Q: The target is PTS sugar transporter subunit IIA from a Planctomycetota bacterium: MCLFFKIYIRGFGKIMKLTDIVSKEDVIEQLVSTTKEGVIEELVGYMVERGKISKEDREGVMGEILSRESLGSTGIGNGLAIPHYKKSKYVQEVVAVFGKSAQGIDFSSLDGELSYLFFLFISPEKYSETDPPHLKILKKLSLLGRDNDFCRFLREAKSREEIYELIEEIDQNLSISA

The starting design is a 70-residue minibinder: MRRRRRWSREERYEIFRRLQEKAPEIEPGSEEAVILEIAAAFFLDWFLDQDEVDEETQRALEEIVERYLQ

Predicted starting complex, target first:
């Protein structure tokens, strides 16, 4: 393994927990939208409600996420979609919300299936090249998307509390259960 | 100049999936398992956002793919 990747991995050593960027109150237990754009709008609107972005920045954040989504779907398989924007000019730190749709949304996922679980996040323009926060988030979400039981439990969850407890469990147990 | 392996966008997603499937075959929490998980996240990020990578990063990823996905 080359020296660059060893250095990169050592910088990656700071643990990120999903619960550091998503609190229980940042969970929408049932999205009402039936389209990709509607789901993104609903999630961004919730970020405004939660005070994670200002009302004045709502349209700009919408534009960032929709422009990124237009380059290719963020439906990454197993019912999980991760609408996002890197290097956003509207945030100084990572902000995120989570939402669930029981009916499923056509997110043009590469596996051709509907998306039910939505982890929307925005990361700031400036970050350490050796500790990029979006890669830590993607590592966790990749582990989630691999675990069929967690994905099923999240889809079946009936309350915000149950969803949040499952997210906490992802933080504690995915590397142990793999 | 040497020709570099250039993975298409679709190949990056496929490699992400293969690394994701390979990592559980390695001892959990080992340095190797962590390397595979980080590499999978890197390929996912690369598939999603189409950033360019420099030659050192390209070579490092090629070594990982050769070693673990043969």
């Amino acid at each position: 393994m080359c020296l660059f990747f060893k250095i990169y991995i050592r910088g990656f050593g700071k643990i990120m927990k999903l619960t550091d960027i998503v609190s229980k109150e940042d969970v929408i237990e049932q999205l009402v939208s039936t389209t990709k754009e509607g789901v993104i709008e609903e999630l961004v609107g919730y970020m405004v409600e939660r005070g994670k972005i200002s009302k004045e920045d709502r349209e700009g954040v919408m534009g960032e996420i929709l422009s990124r989504e237009s380059l290719g779907s963020t439906g990454i398989g197993n019912g999980l979609a991760i609408p996002h924007y890197k290097k956003s000019k509207y945030v100084q730190e990572v902000v995120a919300v989570f939402g669930k749709s029981a009916q499923g949304i056509d997110f043009s996922s590469l596996d051709g299936e509907l998306s039910y679980l939505f982890f929307l996040f925005i990361s700031p323009e400036k970050y350490s090249e050796t500790d990029p926060p979006h890669l830590k988030i993607l590592k966790k979400l990749s582990l989630l998307g691999r675990d069929n039981d967690f994905c099923r439990f999240l889809r079946e969850a009936k309350s915000r509390e149950e969803i949040y407890e499952l997210i906490e469990e992802i933080d504690q147990n995915l590397s142990i259960s793999a | 100049m040497r020709r570099r392996r250039r993975w298409s966008r679709e190949e990056r997603y496929e490699i992400f999936r293969r690394l994701q499937e390979k990592a559980p075959e390695i001892e959990p929490g080992s340095e190797e398992a962590v390397i595979l998980e980080i590499a999978a996240a890197f390929f996912l990020d690369w598939f999603l956002d189409q950033d360019e990578v420099d030659e050192e990063t390209q070579r490092a990823l090629e070594e990982i793919v050769e070693r673990y996905l043969q």

Where does it sit?

A: Its second helix lies along a hydrophobic patch that includes target I76, L135 and L138, bordered by R68, H84, K86 and K139. Helix 1 reaches target S142 and R146, and helix 3 meets target F4 and F5. All structures and binding effects here are model predictions, and experiments might disagree.

Q: What happens with binder mutations I35→Y, D51→I and L61→Y?

A: I35 in helix 2 rests on target M1 and I9, loop residue D51 pairs with target K86, and L61 in helix 3 grazes target F5. The mutant severely underperforms in silico and has no reliable pose. Added bulk and a lost charge may both contribute.

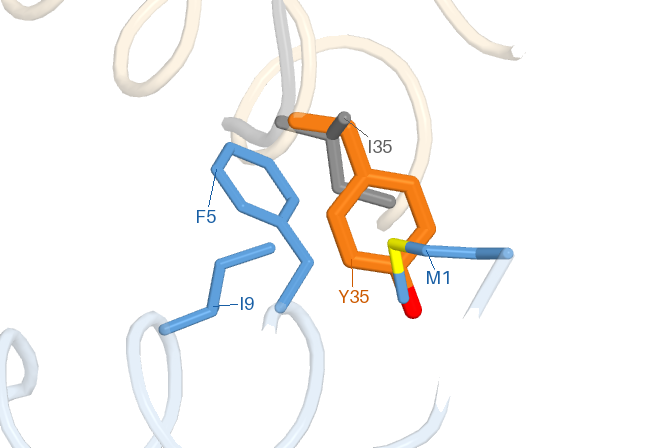
I35→Y overlaid on the earlier pose near target M1, F5 and I9, with the old side chain gray, the new one orange and target residues blue. In every panel, a dashed line is a polar contact in that particular model; the discussion ignores those that don't recur across predictions.

Q: And F16→L with D45→Y?

A: F16 in helix 1 touches target S142, while D45 in helix 2 forms a salt bridge to target K86 beside L135 and L138. The pair is predicted to be strongly deleterious, leaving the binder's placement uncertain. Tyrosine cannot supply that salt bridge, which is one possible cause.

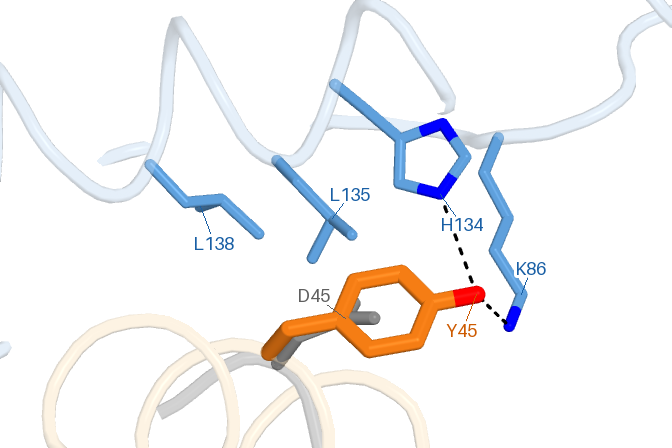
D45→Y with target K86, H134, L135 and L138.

Q: What about Y13→N, A39→P and L44→F?

A: Y13 hydrogen-bonds to the backbone of target I76, A39 brushes target F5, and L44 lies against target I76 and L138. This set is expected to reduce affinity sharply. No dependable complex emerges, perhaps partly because proline disrupts helix 2.

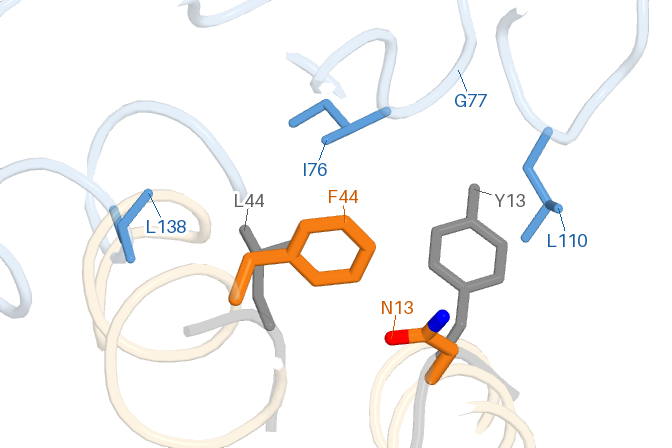
L44→F and Y13→N overlaid on the earlier pose near target I76, L110 and L138.

Q: How do Q20→H, P24→Q, D49→H and E56→V fare?

A: Q20 hydrogen-bonds to target S142 and R146, P24 touches that arginine, D49 pairs with target R68 and K86, and E56 has no lasting partner. Together they are predicted to be neutral. Position 20's hydrogen bonds and position 49's salt bridges disappear, possibly offset by V56 reaching target F4 and binder E21 pairing with target R146. The starting design stays.

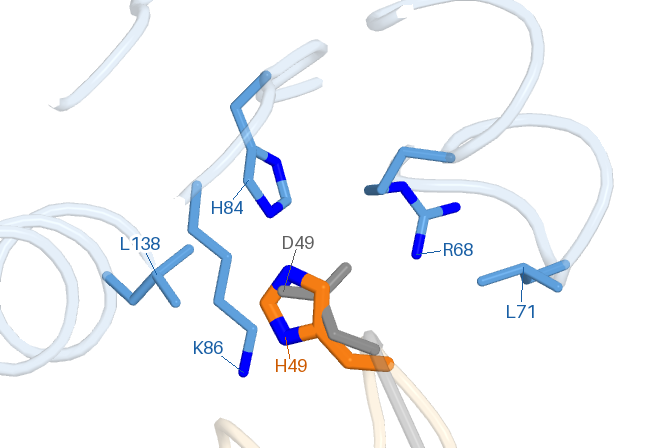
D49→H with target R68, H84 and K86.

Q: What does F42→L do alone?

A: F42 in helix 2 sits against target Y8 and L135. The mutant outperforms the start in silico and becomes the best design so far. Leucine keeps only the L135 contact. A smaller side chain may settle more easily in this setting, but the contacts don't explain the gain.

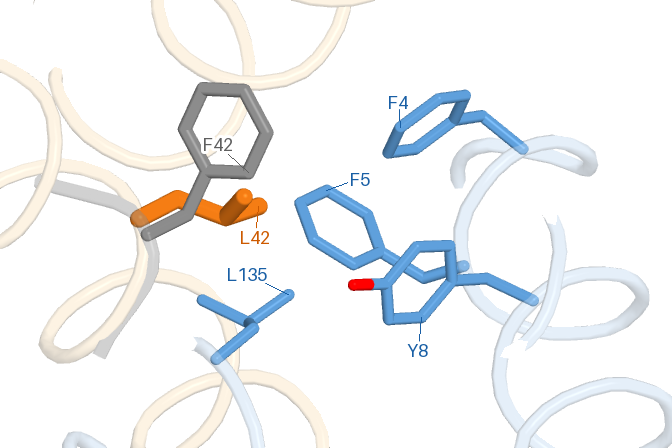
F42→L with target F4, F5, Y8 and L135.

Q: Then Q20→N with L48→F?

A: Q20 bonds to the backbone of target S142, and L48 in helix 2 meets target T74, I82 and H84. Predicted affinity is about unchanged, so neither is kept. N20 adds hydrogen bonds to target R146, and F48 extends to target I76 and L138. Binder Y13 and L44 lose their hold on I76, which may cancel the gains.

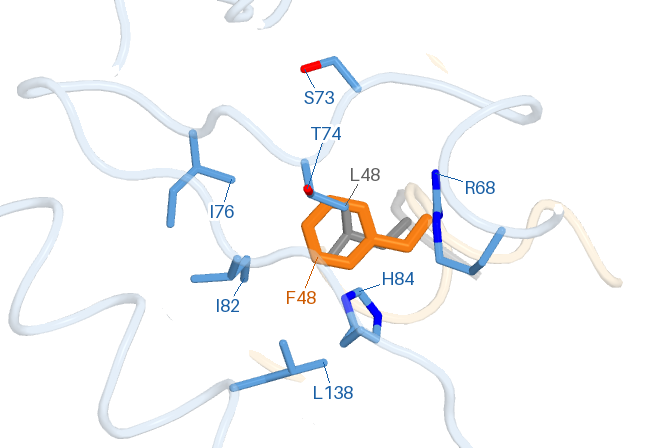
L48→F with target T74, I76, I82, H84 and L138.

Q: What comes of R9→T, F16→Y, Q20→E and D49→H?

A: R9 lies near the like-charged target R68, F16 and Q20 contact target S142, and D49 bridges to target R68 and K86. The combination underperforms badly in silico, without a trustworthy pose. H49 also appears in a neutral mutant, so it cannot simply take the blame.

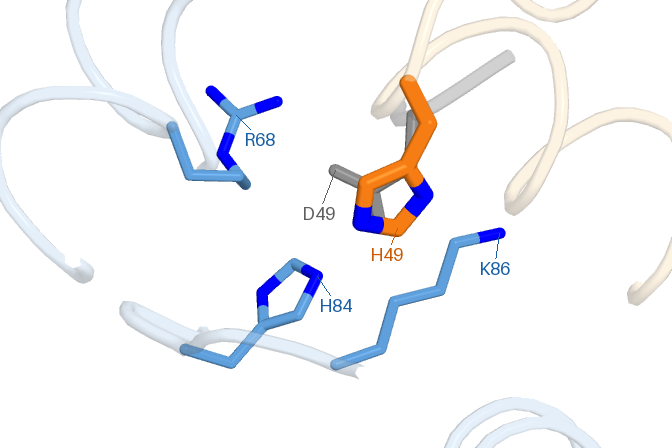
D49→H beside target R68, H84 and K86.

Q: And F47→R by itself?

A: F47 in helix 2 leans on target L110. Arginine is predicted to be highly deleterious, and the binder cannot be placed with confidence. A charged side chain probably substitutes poorly for the ring at this hydrophobic contact.

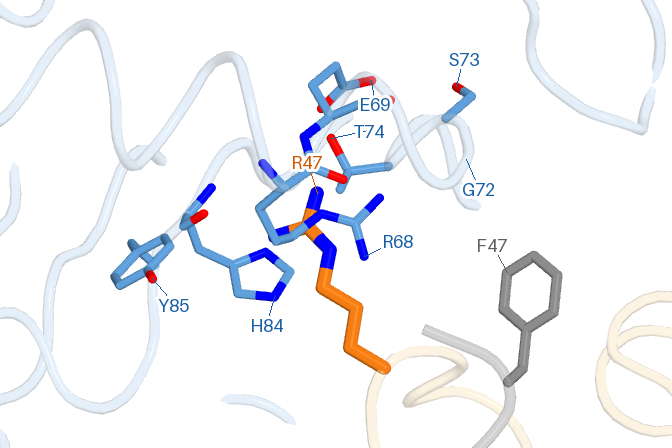
F47→R overlaid on the earlier pose near target R68, E69, T74 and H84.

Q: What if L48→F comes with E37→S?

A: L48 touches target T74, I82 and H84, while E37 in helix 2 forms salt bridges to target K139 and R146. This pair is expected to reduce affinity greatly and yields no convincing pose. Since F48 is tolerated in an earlier mutant, this design may depend on an acid near K139.

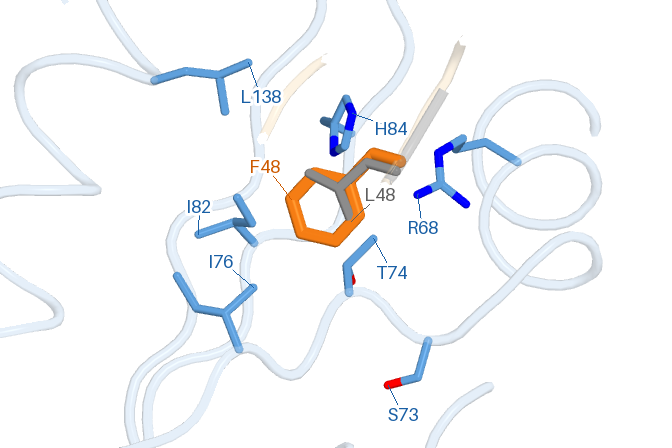
L48→F among target R68, T74, I82 and H84.

Q: How about A23→W, L42→W, L48→Y and A60→F?

A: A23 skims target R146, L42 meets target L135, L48 sits by target T74, and A60 faces target F4 and F5. In silico, the mutant underperforms by a wide margin. Its pose is unresolved, but four larger aromatics could plausibly overcrowd the interface.

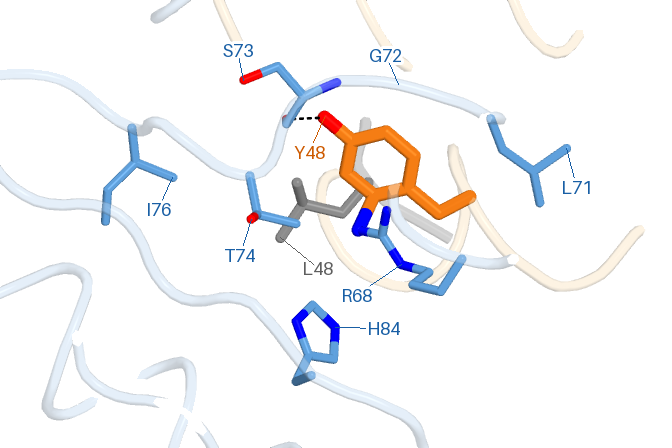
L48→Y with target R68, T74, I76 and H84.

Q: What follows from E11→D with Q20→N?

A: Both lie in helix 1, where E11 has no stable target contact and Q20 touches target S142 and R146. The pair is predicted to be beneficial and is carried forward. D11 stays unengaged, while N20 keeps the S142 bond and adds hydrogen bonds to R146. The shorter amide seems the likelier contributor, though it is not isolated.

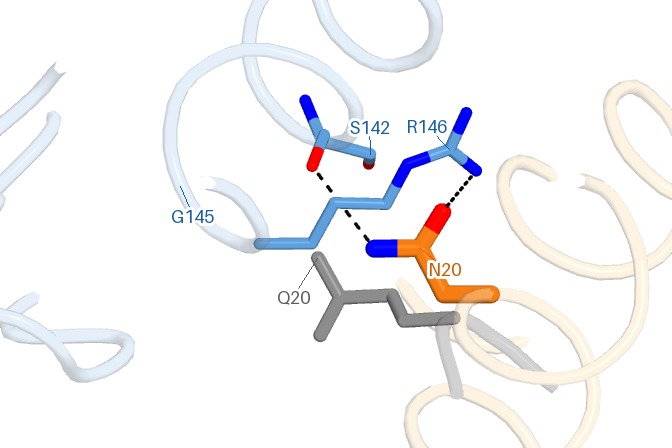
Q20→N with target S142, G145 and R146.

Q: And I35→T with D49→W?

A: I35 contacts target F5 and I9, and D49 pairs with target R68 and hydrogen-bonds to H84. The mutant underperforms the best design so far in silico. W49 keeps the H84 bond and spreads over target R68, Y85 and K86, but the salt bridge goes. T35 loses I9, and binder Y13 and N20 give up hydrogen bonds. These losses may outweigh the new packing.

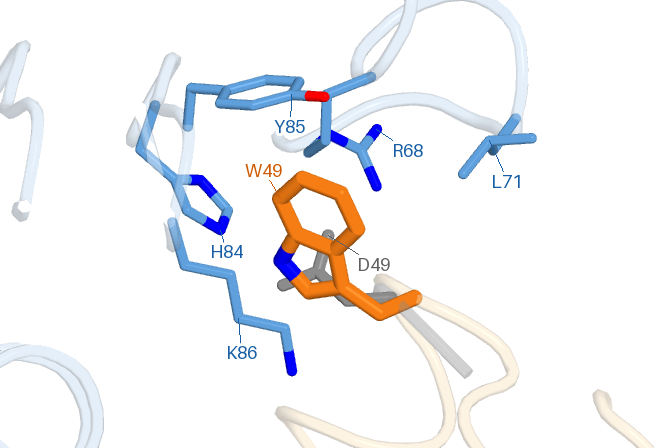
D49→W with target R68, H84, Y85 and K86.

Q: What about D49→W alongside P24→G and V34→E?

A: D49 has the same partners, P24 rests on target R146, and V34 in helix 2 just reaches target I9. This set is expected to enhance affinity, and all three are kept. W49 packs as before, G24 hardly meets R146, and E34 gains a salt bridge to target K139. That new pairing may help pay for the one lost at position 49.

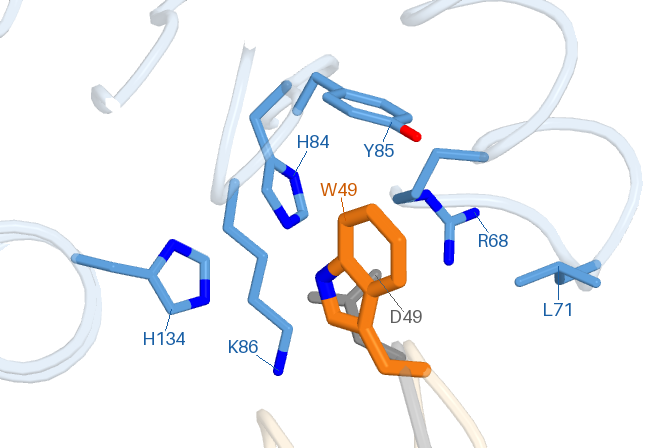
D49→W with target R68, H84, Y85, K86 and H134.

Q: How do E27→F, E34→D and E63→L compare?

A: Of these, only E34 steadily engages the target, at K139. The result is predicted to be neutral, and nothing is carried forward. D34 preserves the salt bridge while F27 and L63 find no partner, suggesting that charge matters more than length at position 34.

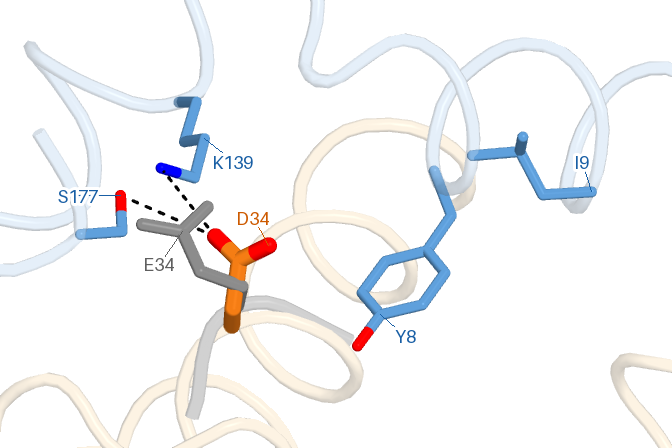
E34→D with target Y8, I9 and K139.

Q: And L48→F with Q70→N?

A: L48 now rests on target T74, with a backbone hydrogen bond to target R68, and the terminal Q70 has no steady contact. The mutant performs about equally in silico and is not kept. F48 adds target I76, I82, H84 and L138, but binder L44 again loses I76, a possible trade-off.

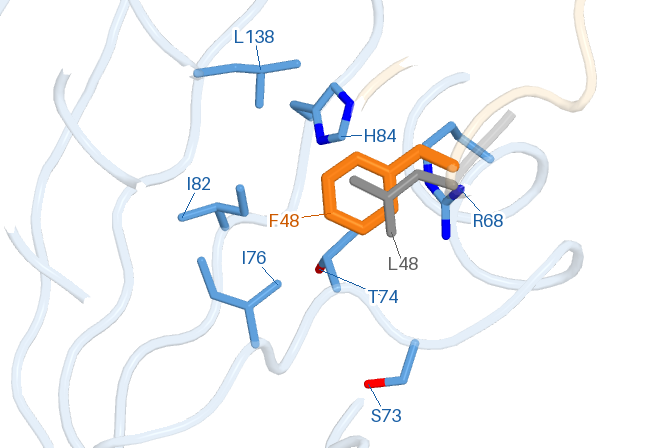
L48→F beside target T74, I76, I82 and L138.

Q: What do A41→V and W49→N do?

A: A41 in helix 2 nestles against target L135, L138 and K139, and W49 covers target R68, H84, Y85 and K86. The pair is predicted to be deleterious. N49 hydrogen-bonds to target H84 and H134 but packs only against K86, and V41 loses L135. Either reduced coverage or valine's extra bulk could be responsible.

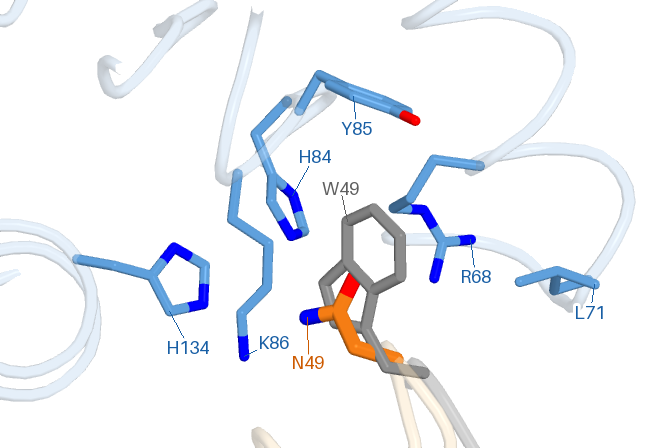
W49→N with target R68, H84, Y85, K86 and H134.

Q: What about I35→T, E37→S, L42→F and L48→F?

A: I35 touches target F5, E37 pairs with target K139, L42 meets target F4 and L135, and L48 lies on target T74. The mutant outperforms the best design so far in silico and replaces it. T35 keeps F5, S37 still touches K139, and F42 contacts target F4 and Y8. F48 fills the pocket around target I76 and I82, this time with binder L44 still on I76.

S37 and F48 fare very poorly together earlier, but binder E34 now pairs with K139 and may make E37 dispensable. The return of F42 likewise hints that context matters, though no single mutation can be credited.

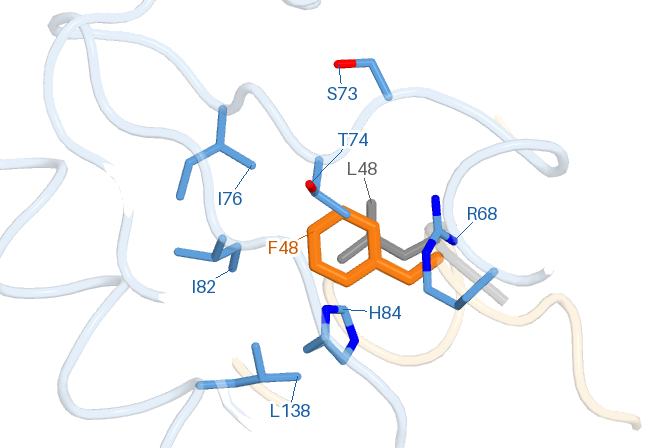
L48→F with target R68, T74, I76, I82, H84 and L138.

Q: And E34→L, F48→N and A60→P?

A: E34 pairs with target K139, F48 occupies that pocket, and A60 touches target F4. These mutations are expected to reduce affinity drastically, with no credible pose. Lost charge, lost packing and a proline in helix 3 are all plausible causes.

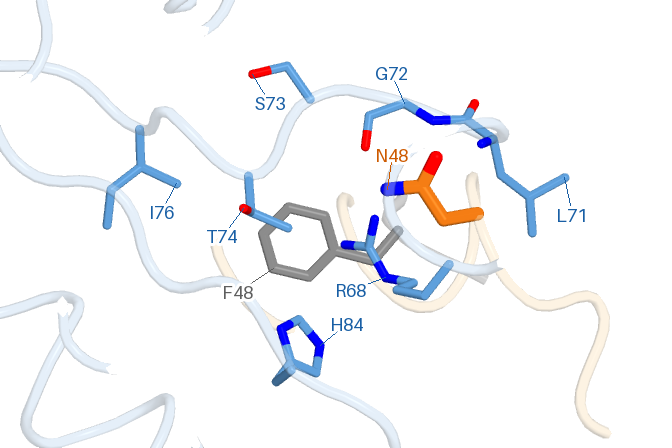
F48→N with target R68, T74, I76 and H84.

Q: Which design is best overall?

A: It carries E11→D, Q20→N, P24→G, V34→E, I35→T, E37→S, L48→F and D49→W, and far outperforms the start in silico, with a confidently predicted interface: MRRRRRWSREDRYEIFRRLNEKAGEIEPGSEEAETLSIAAAFFLDWFFWQDEVDEETQRALEEIVERYLQ

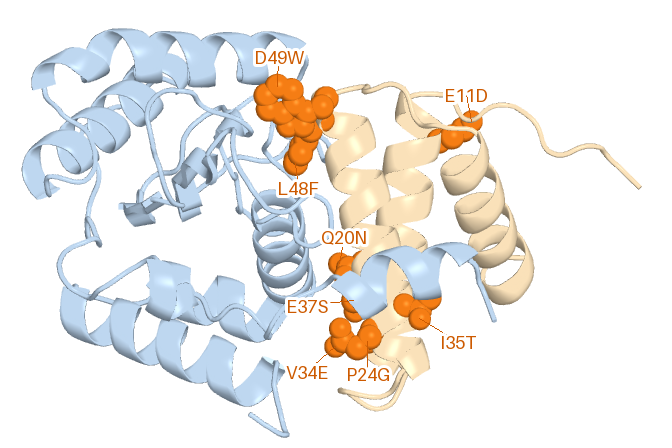
The final complex, with the target pale blue, the binder pale orange and side chains that differ from the start as orange spheres.

Q: What does this target want from a binder?

A: The predictions favor a largely hydrophobic helix 2 edged with acids. Binder F48 fills the pocket by target I76, I82 and L138, W49 covers target R68, Y85 and K86, and F47 lies on target L110. Small A41 and nonpolar I38, L44 and leucine or phenylalanine at 42 complete that face.

Around it, the favored designs offer target K139 an acid from position 34 or 37, and the best one pairs D45 and D51 with target K86. A short amide at 20 bonds to target S142 and R146, while nonpolar residues of helix 3 cover target F4.

The predictions disfavor arginine at 47, and combinations that put proline within helix 2 or 3, crowd in several large aromatics, or leave target K139 without an acid. Most of this evidence comes from grouped mutations, so each preference may depend on its neighbors.